# A nanobody against the helices of an HPt domain

An arginine on one helix of the target, an HPt domain-containing protein from unclassified Gammaproteobacteria, sits at the centre of this site. The starting nanobody meets it with residues from both CDR1 and CDR3. Every structure and outcome here is a computed prediction, and none has been measured.

Target sequence: MINLNYLKTIFGDDQKEINEFLNLFVNSAQKSVQEIEQATQNKNVRLLKFQLHKLKGSAGNSGFVKLADVCQQAEDHIEQQDWTLIARDCLEIKNYILRLENEVAKKSIACS

Starting nanobody: QVQLVESGGGLAKPGGSLRLSCVATGTIKNINSVGWYRQAPGKDRELVAEIVAGILTNYADSVKGRFTISRDDAKNAVYLQMSDLKSEDTAVYYCNIEEIKDPLRVYDTYDYWGQGTRVTVSS

Modelled complex:
């Protein structure tokens, strides 16, 4: 799930900077998940589109192509007004970020 | 082997209340949705209420404002509070829990169903 080769095109072989970036991304993405869940619960289309577009952009720029694809899928389901599918997409996004958090934590422990 | 056990059905008068309970007899790791369905004699099973992804609650139009779904994760339980009961609510009520086998494949699911609990509303 972490594309190290892609991140090296941005940061070179600086593993400390890559790890710092990954931690910052995870922290920001966790806040986005909270906003996405609240917007879905309240059926707030404007806020939901904003948060999904933002997360899609940051995921794509960070090499998380699958996460960006799930964000796009959620945007498509908003256009269909299918809230059950939107809620399932939000769960997939949340689960992706949870796994990423664990993967980033494993890298930090192993480097210690 | 997980089994869902419903309880709380029975006979009620119009305007009355019942509370249905559904308890799982094992661990379900990754729940996508929980719900209550009902089947009246000669009719198809229909959705009554559901909680999807822990964040979206849906009700059938015929029960909005009268029924409330809830869950207790610590007890592995799902509830349906039924108020202002009507004769058309007479049915067998089924608990459903939808499990996700892989957290990153939220559409690849397995459904658990209870055996049903009968609700009869008559004067």
């Amino acid at each position: 799930m972490i594309n190290l080769n892609y991140l090296k095109t941005i940061f070179g072989d600086d593993q400390k900077e890559i790890n710092e970036f990954l931690n910052l991304f995870v922290n920001s993405a966790q806040k986005s998940v909270q906003e996405i869940e609240q917007a879905t619960q309240n059926k707030n289309v404007r806020l939901l589109k904003f948060q999904l577009h933002k997360l899609k952009g940051s995921a794509g720029n960070s090499g998380f192509v699958k996460l960006a694809d799930v964000c796009q899928q959620a945007e498509d389901h908003i256009e269909q007004q299918d809230w059950t599918l939107i809620a399932r997409d939000c769960l997939e996004i949340k689960n992706y970020i949870l796994r990423l958090e664990n993967e980033v934590a494993k890298k930090s422990i192993a480097c210690s | 082997q997980v089994q869902l056990v419903e309880s709380g059905g029975g006979l009620a008068k119009p305007g009355g209340s019942l509370r249905l309970s559904c308890v799982a007899t094992g661990t379900i790791k990754n729940i996508n949705s929980v719900g209550w369905y009902r089947q009246a004699p000669g009719k198809d099973r229909e959705l009554v209420a559901e909680i999807v992804a822990g964040i979206l609650t849906n009700y059938a139009d015929s029960v909005k404002g009268r029924f409330t779904i809830s869950r207790d994760d610590a007890k592995n339980a799902v509830y349906l509070q039924m108020s202002d009961l009507k004769s058309e609510d007479t049915a067998v009520y089924y608990c459903n829990i939808e499990e996700i086998k892989d957290p990153l494949r939220v559409y690849d699911t397995y459904d658990y169903w209870g055996q049903g609990t009968r609700v009869t509303v008559s004067s």

Numbering runs sequentially along each chain, without an antibody scheme. The central arginine is the target's Arg88. The nanobody's CDR2 lies to one side of it, near target Thr84 and Ala87, while CDR3 follows the helix from Leu85 to Arg99. All substitutions are in the nanobody, and each design is compared with the running best, initially the starting sequence.

## Val106Thr

With Val106Thr in CDR3, the nanobody is expected to be a weaker binder. Valine rests against the target's Arg88, Leu91 and Glu92. Threonine keeps the packing on Leu91 and Glu92 and hydrogen-bonds to Glu92 and the Arg88 backbone. These bonds may not repay the cost of stripping water from a hydroxyl and placing it beside a leucine.

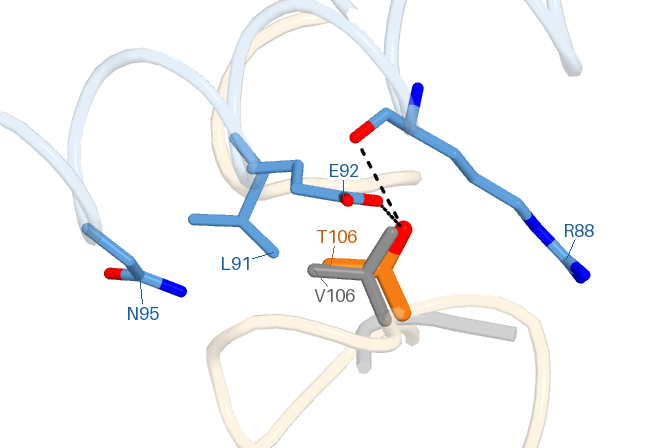
Val106Thr near Arg88, Leu91, Glu92 and Asn95, with the old side chain gray, the new one orange and target residues blue. Throughout, dashed lines are the polar contacts of just the one model drawn; a bond that most other predictions lack is treated as absent in the text.

## Leu104Tyr

Leu104Tyr, also in CDR3, is expected to give a much weaker binder. Leucine lies against the target's Asn95, Tyr96 and Arg99, whereas the tyrosine design has no reliable pose. A long, rigid ring may fit poorly where the branched leucine sits.

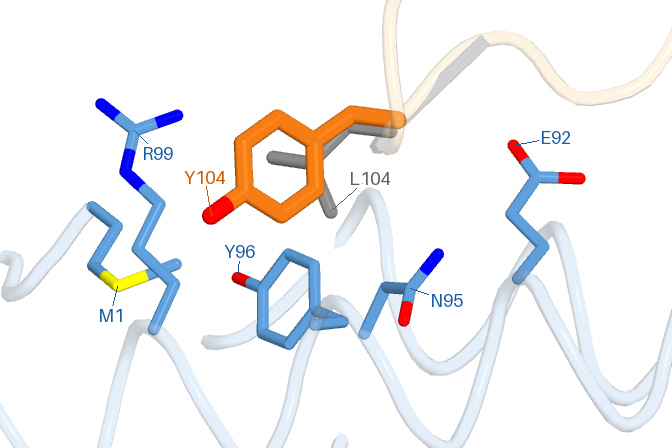
Leu104Tyr with target Met1, Glu92, Asn95, Tyr96 and Arg99.

## Tyr107Arg

Replacing CDR3's Tyr107 with arginine is expected to make a far weaker binder. The tyrosine packs against target Leu85 and Arg88 and hydrogen-bonds to Asp89 and the Leu85 backbone. With arginine, the complex cannot be placed with confidence. Asp89 might seem a natural partner for it, but the ring is gone and a positive charge arrives beside Arg88.

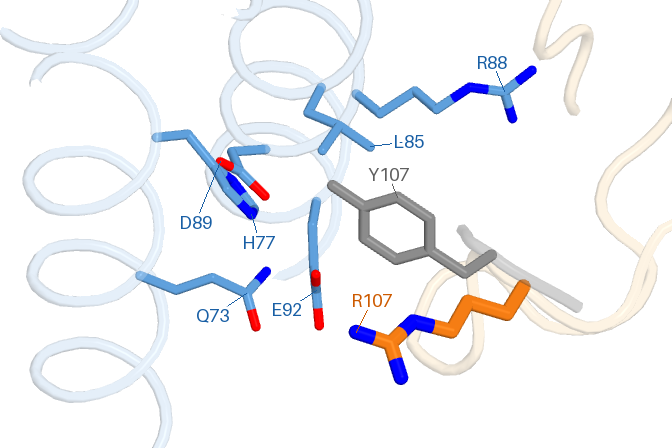
Tyr107Arg among target Gln73, His77, Leu85, Arg88, Asp89 and Glu92.

## Val106Arg

The Val106Arg design is expected to be a much weaker binder. Valine's snug contact with target Arg88, Leu91 and Glu92 gives way to an uncertain pose. As with threonine, the likely lesson is that this spot prefers a compact nonpolar group, despite the acid nearby.

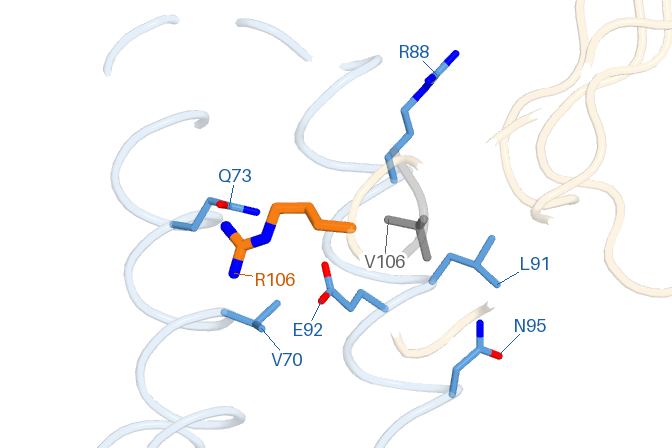
Val106Arg laid onto the earlier design's pose, near target Arg88, Leu91, Glu92 and Asn95.

## Asn32Val

In CDR1, Asn32Val is expected to produce a stronger binder, and it becomes the running best. Asparagine packs only on the target's Arg88, while valine also reaches Leu91. The nanobody's Val106 gains a backbone hydrogen bond to Arg88 as well. Trading an amide for a small hydrocarbon plausibly suits the surface formed by the leucine and the arginine's aliphatic stem.

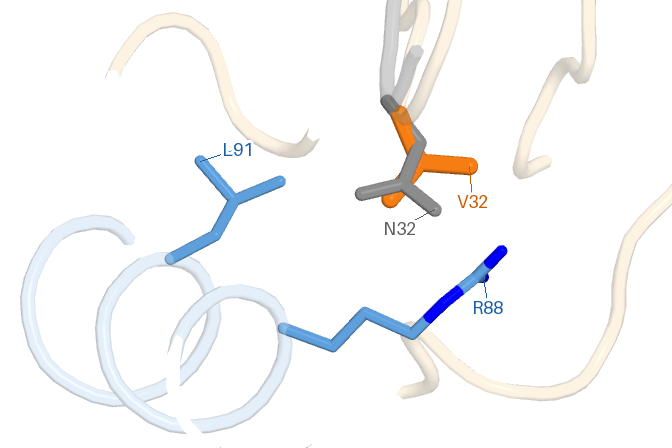
Asn32Val beside target Arg88 and Leu91.

## Tyr107Arg

Made with Val32 in place, Tyr107Arg is expected to be a weaker binder than the running best. Arginine holds no lasting contact with the target, so tyrosine's interactions with Leu85, Arg88 and Asp89 disappear. The neighbouring Val106 also loses its backbone hydrogen bond to Arg88 and its packing on Arg88 and Leu91, which suggests that the tyrosine steadies this stretch of CDR3.

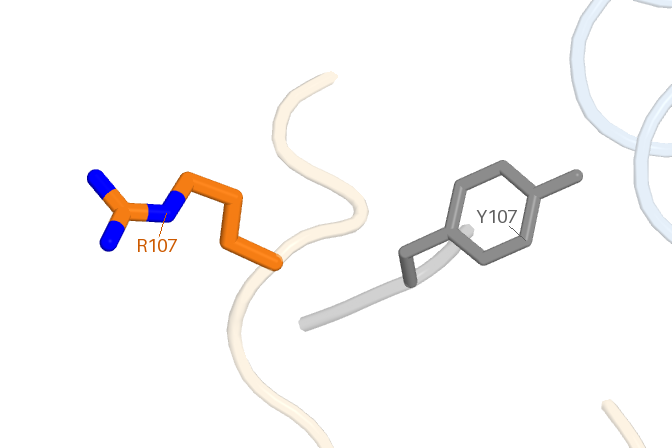
Tyr107Arg with the old binder laid onto the new pose, and no target residue close enough to draw.

## Glu98Phe

A much weaker binder is expected from Glu98Phe. This CDR3 glutamate forms a salt bridge with the target's Arg88, and the phenylalanine design finds no dependable pose. An aromatic ring can stack on arginine but cannot neutralize it, and that probably matters when so much of the nanobody closes around the charge.

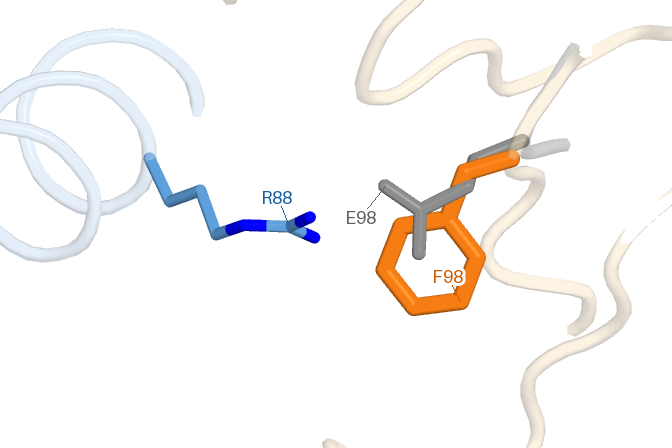
Glu98Phe laid onto the earlier design's pose, next to target Arg88.

## Ile55Phe

Ile55Phe in CDR2 is expected to be a stronger binder and takes over as the running best, with Val32 retained. Isoleucine touches the target's Glu37, Thr40, Gln41 and Ala87. Phenylalanine keeps these and extends to Cys90. The larger ring seems to fill more of the space between the two helices.

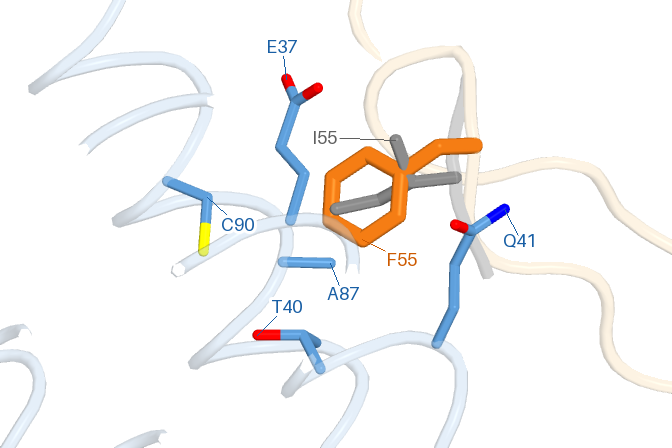
Ile55Phe with target Glu37, Thr40, Gln41, Ala87 and Cys90.

## Tyr107Trp

With Tyr107Trp, the design is expected to be a weaker binder. Tryptophan still packs on target Leu85 and Arg88, but the hydrogen bonds to Asp89 and the Leu85 backbone are lost. The nanobody's Ala53 also comes away from Leu91. An aromatic ring alone appears insufficient, pointing to a role for tyrosine's hydroxyl and size.

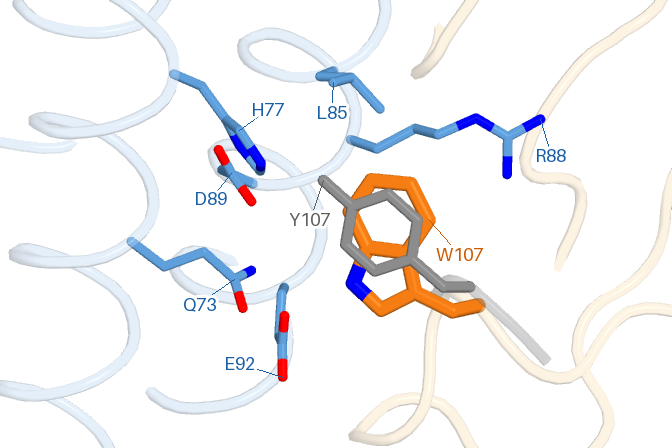
Tyr107Trp among target Gln73, His77, Leu85, Arg88, Asp89 and Glu92.

## Tyr107Arg

On the background of Val32 and Phe55, Tyr107Arg is again expected to yield a weaker binder. Arginine only grazes the target's Gln73, His77 and Leu85, replacing neither tyrosine's packing nor its hydrogen bonds. No salt bridge to Asp89 appears.

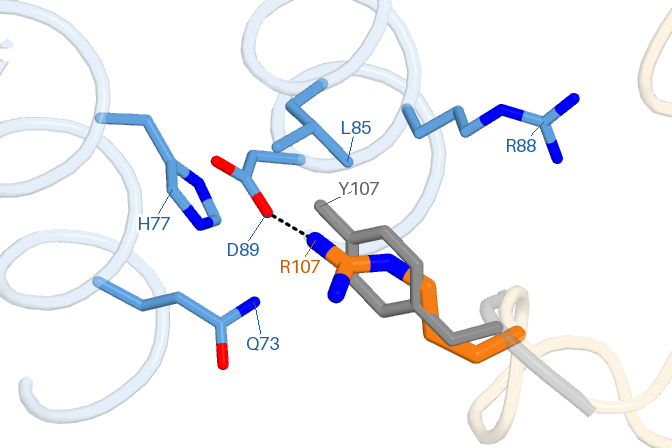
Tyr107Arg near target Gln73, His77, Leu85, Arg88 and Asp89.

## Ile100Ala

Ile100Ala in CDR3 is expected to make a stronger binder, so Ala100 joins Val32 and Phe55 in the running best. Isoleucine merely brushes target Leu91 and Asn95, and alanine makes no persistent contact. The contacts do not explain the gain, though a smaller side chain might let the loop settle more easily.

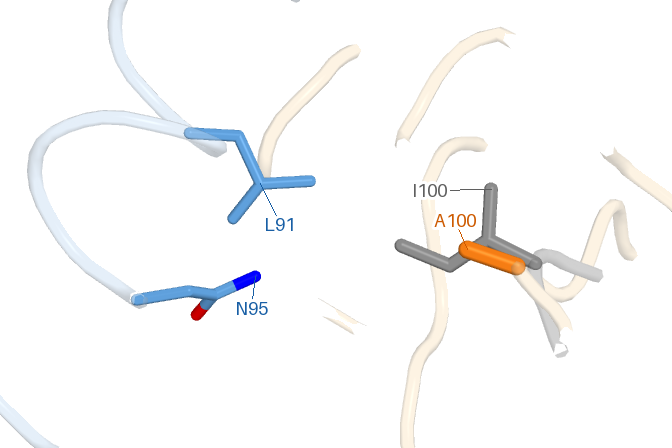
Ile100Ala near target Leu91 and Asn95.

## Leu56Arg

The CDR2 substitution Leu56Arg is expected to give a far weaker binder. Leucine sits on the target's Trp83 and Ala87, and with arginine the pose becomes unreliable. This nonpolar patch probably accommodates a long, charged side chain poorly.

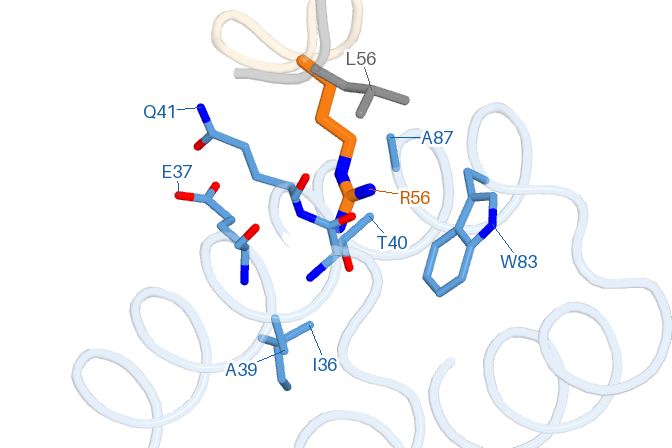
Leu56Arg laid onto the earlier design's pose, near target Glu37, Thr40, Trp83 and Ala87.

## Val32Leu

Val32Leu is expected to be a weaker binder. Leucine keeps the contact with target Arg88 but loses valine's contact with Leu91, and the nanobody's Val106 loses Leu91 too. Since both asparagine and leucine miss that residue, valine's short, beta-branched shape seems to matter along with its hydrophobicity.

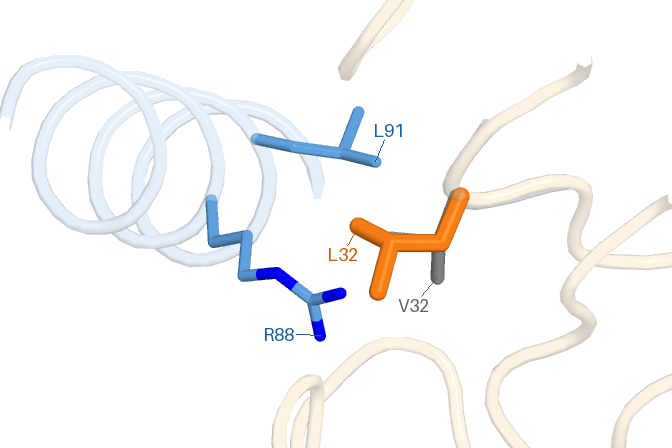
Val32Leu beside target Arg88 and Leu91.

## Ile31Val

With Ile31Val in CDR1, binding is expected to stay about the same, and the running best keeps isoleucine. Either side chain only skims the target's Leu91, so removing a methyl group changes little at the interface.

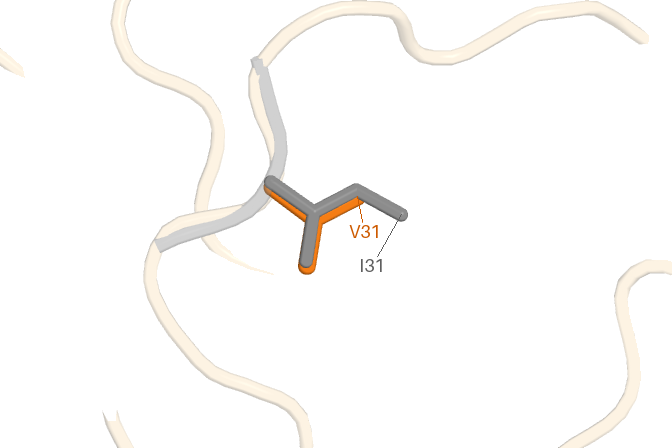
Ile31Val, with no target residue close enough to draw.

## Val52Thr

Val52Thr in CDR2 is expected to result in a much weaker binder. Valine packs against target Thr84 and Ala87, while the threonine design has no trustworthy pose. The side chains are nearly the same shape, so the likely cost is a hydroxyl in a nonpolar contact.

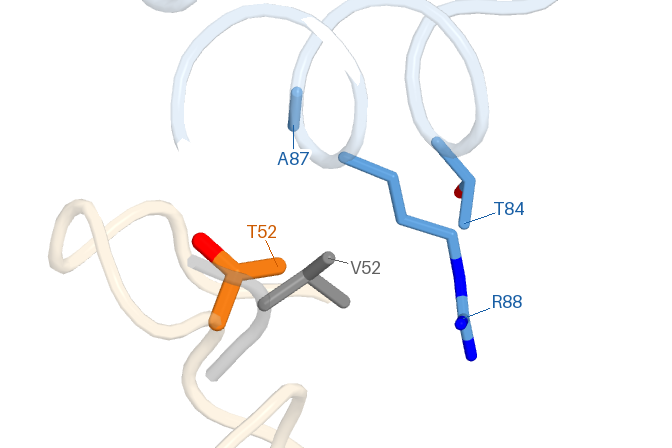
Val52Thr laid onto the earlier design's pose, with target Thr84, Ala87 and Arg88.

## Leu104Val

A weaker binder is expected from Leu104Val. Valine still packs on the target's Tyr96 and Arg99, but leucine's packing on Asn95 is replaced by a backbone hydrogen bond to that residue. With tyrosine apparently too large and valine too short, leucine looks the best fit of those tried.

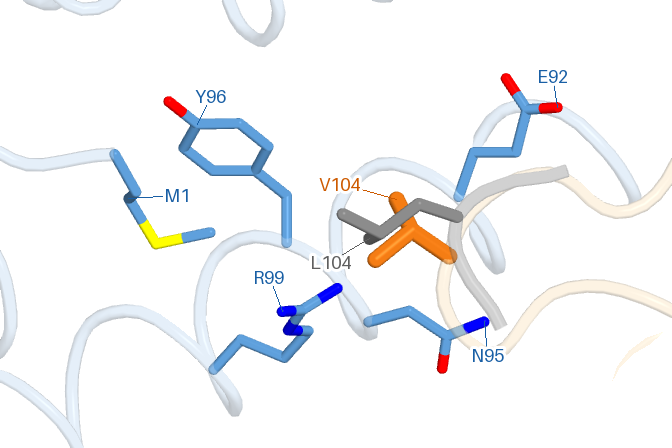
Leu104Val with target Met1, Glu92, Asn95, Tyr96 and Arg99.

## The final design

The best design overall carries Asn32Val, Ile55Phe and Ile100Ala. It is expected to be a much stronger binder than the starting nanobody, and its interface is modelled with confidence. Nanobody Asp102 forms a salt bridge with target Arg99 that is absent at the start, though it cannot be assigned to any one substitution.

Final nanobody: QVQLVESGGGLAKPGGSLRLSCVATGTIKNIVSVGWYRQAPGKDRELVAEIVAGFLTNYADSVKGRFTISRDDAKNAVYLQMSDLKSEDTAVYYCNIEEAKDPLRVYDTYDYWGQGTRVTVSS

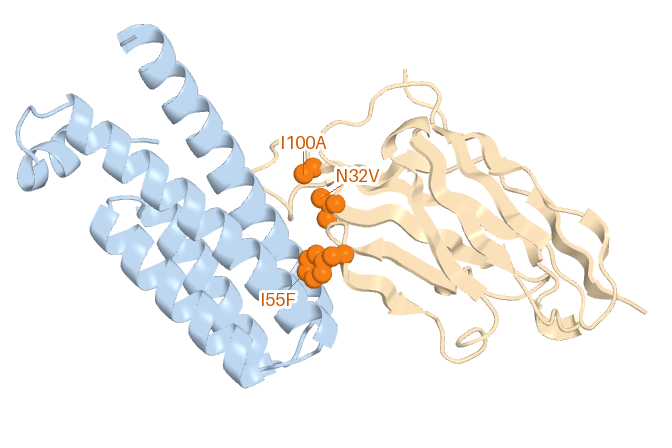
The whole final complex, with the target pale blue, the nanobody pale orange and the side chains that differ from the start as orange spheres.

## What this target wants

The predictions favor a binder that pairs the target's Arg88 with an acid, Glu98, and flanks it with compact valines at 32 and 106 that also reach Leu91. At nanobody position 107 they favor tyrosine, which combines packing with hydrogen bonds to Asp89 and the Leu85 backbone.

In CDR2, they favor nonpolar side chains around the target's Ala87: Val52 toward Thr84, Leu56 on Trp83, and the larger Phe55 reaching Cys90. In CDR3, leucine suits position 104, against target Asn95, Tyr96 and Arg99, and alanine does better than isoleucine at 100. The nanobody's hydrogen bonds from Asn58 to Thr84 and from the Pro103 backbone to Asn95 are present at both start and finish, but those positions are untested.

The predictions argue against arginine at 56, 106 or 107, threonine at 52 or 106, and giving up the charge at 98. Extra bulk helps at 55 but is disfavored with leucine at 32, tyrosine at 104 and tryptophan at 107.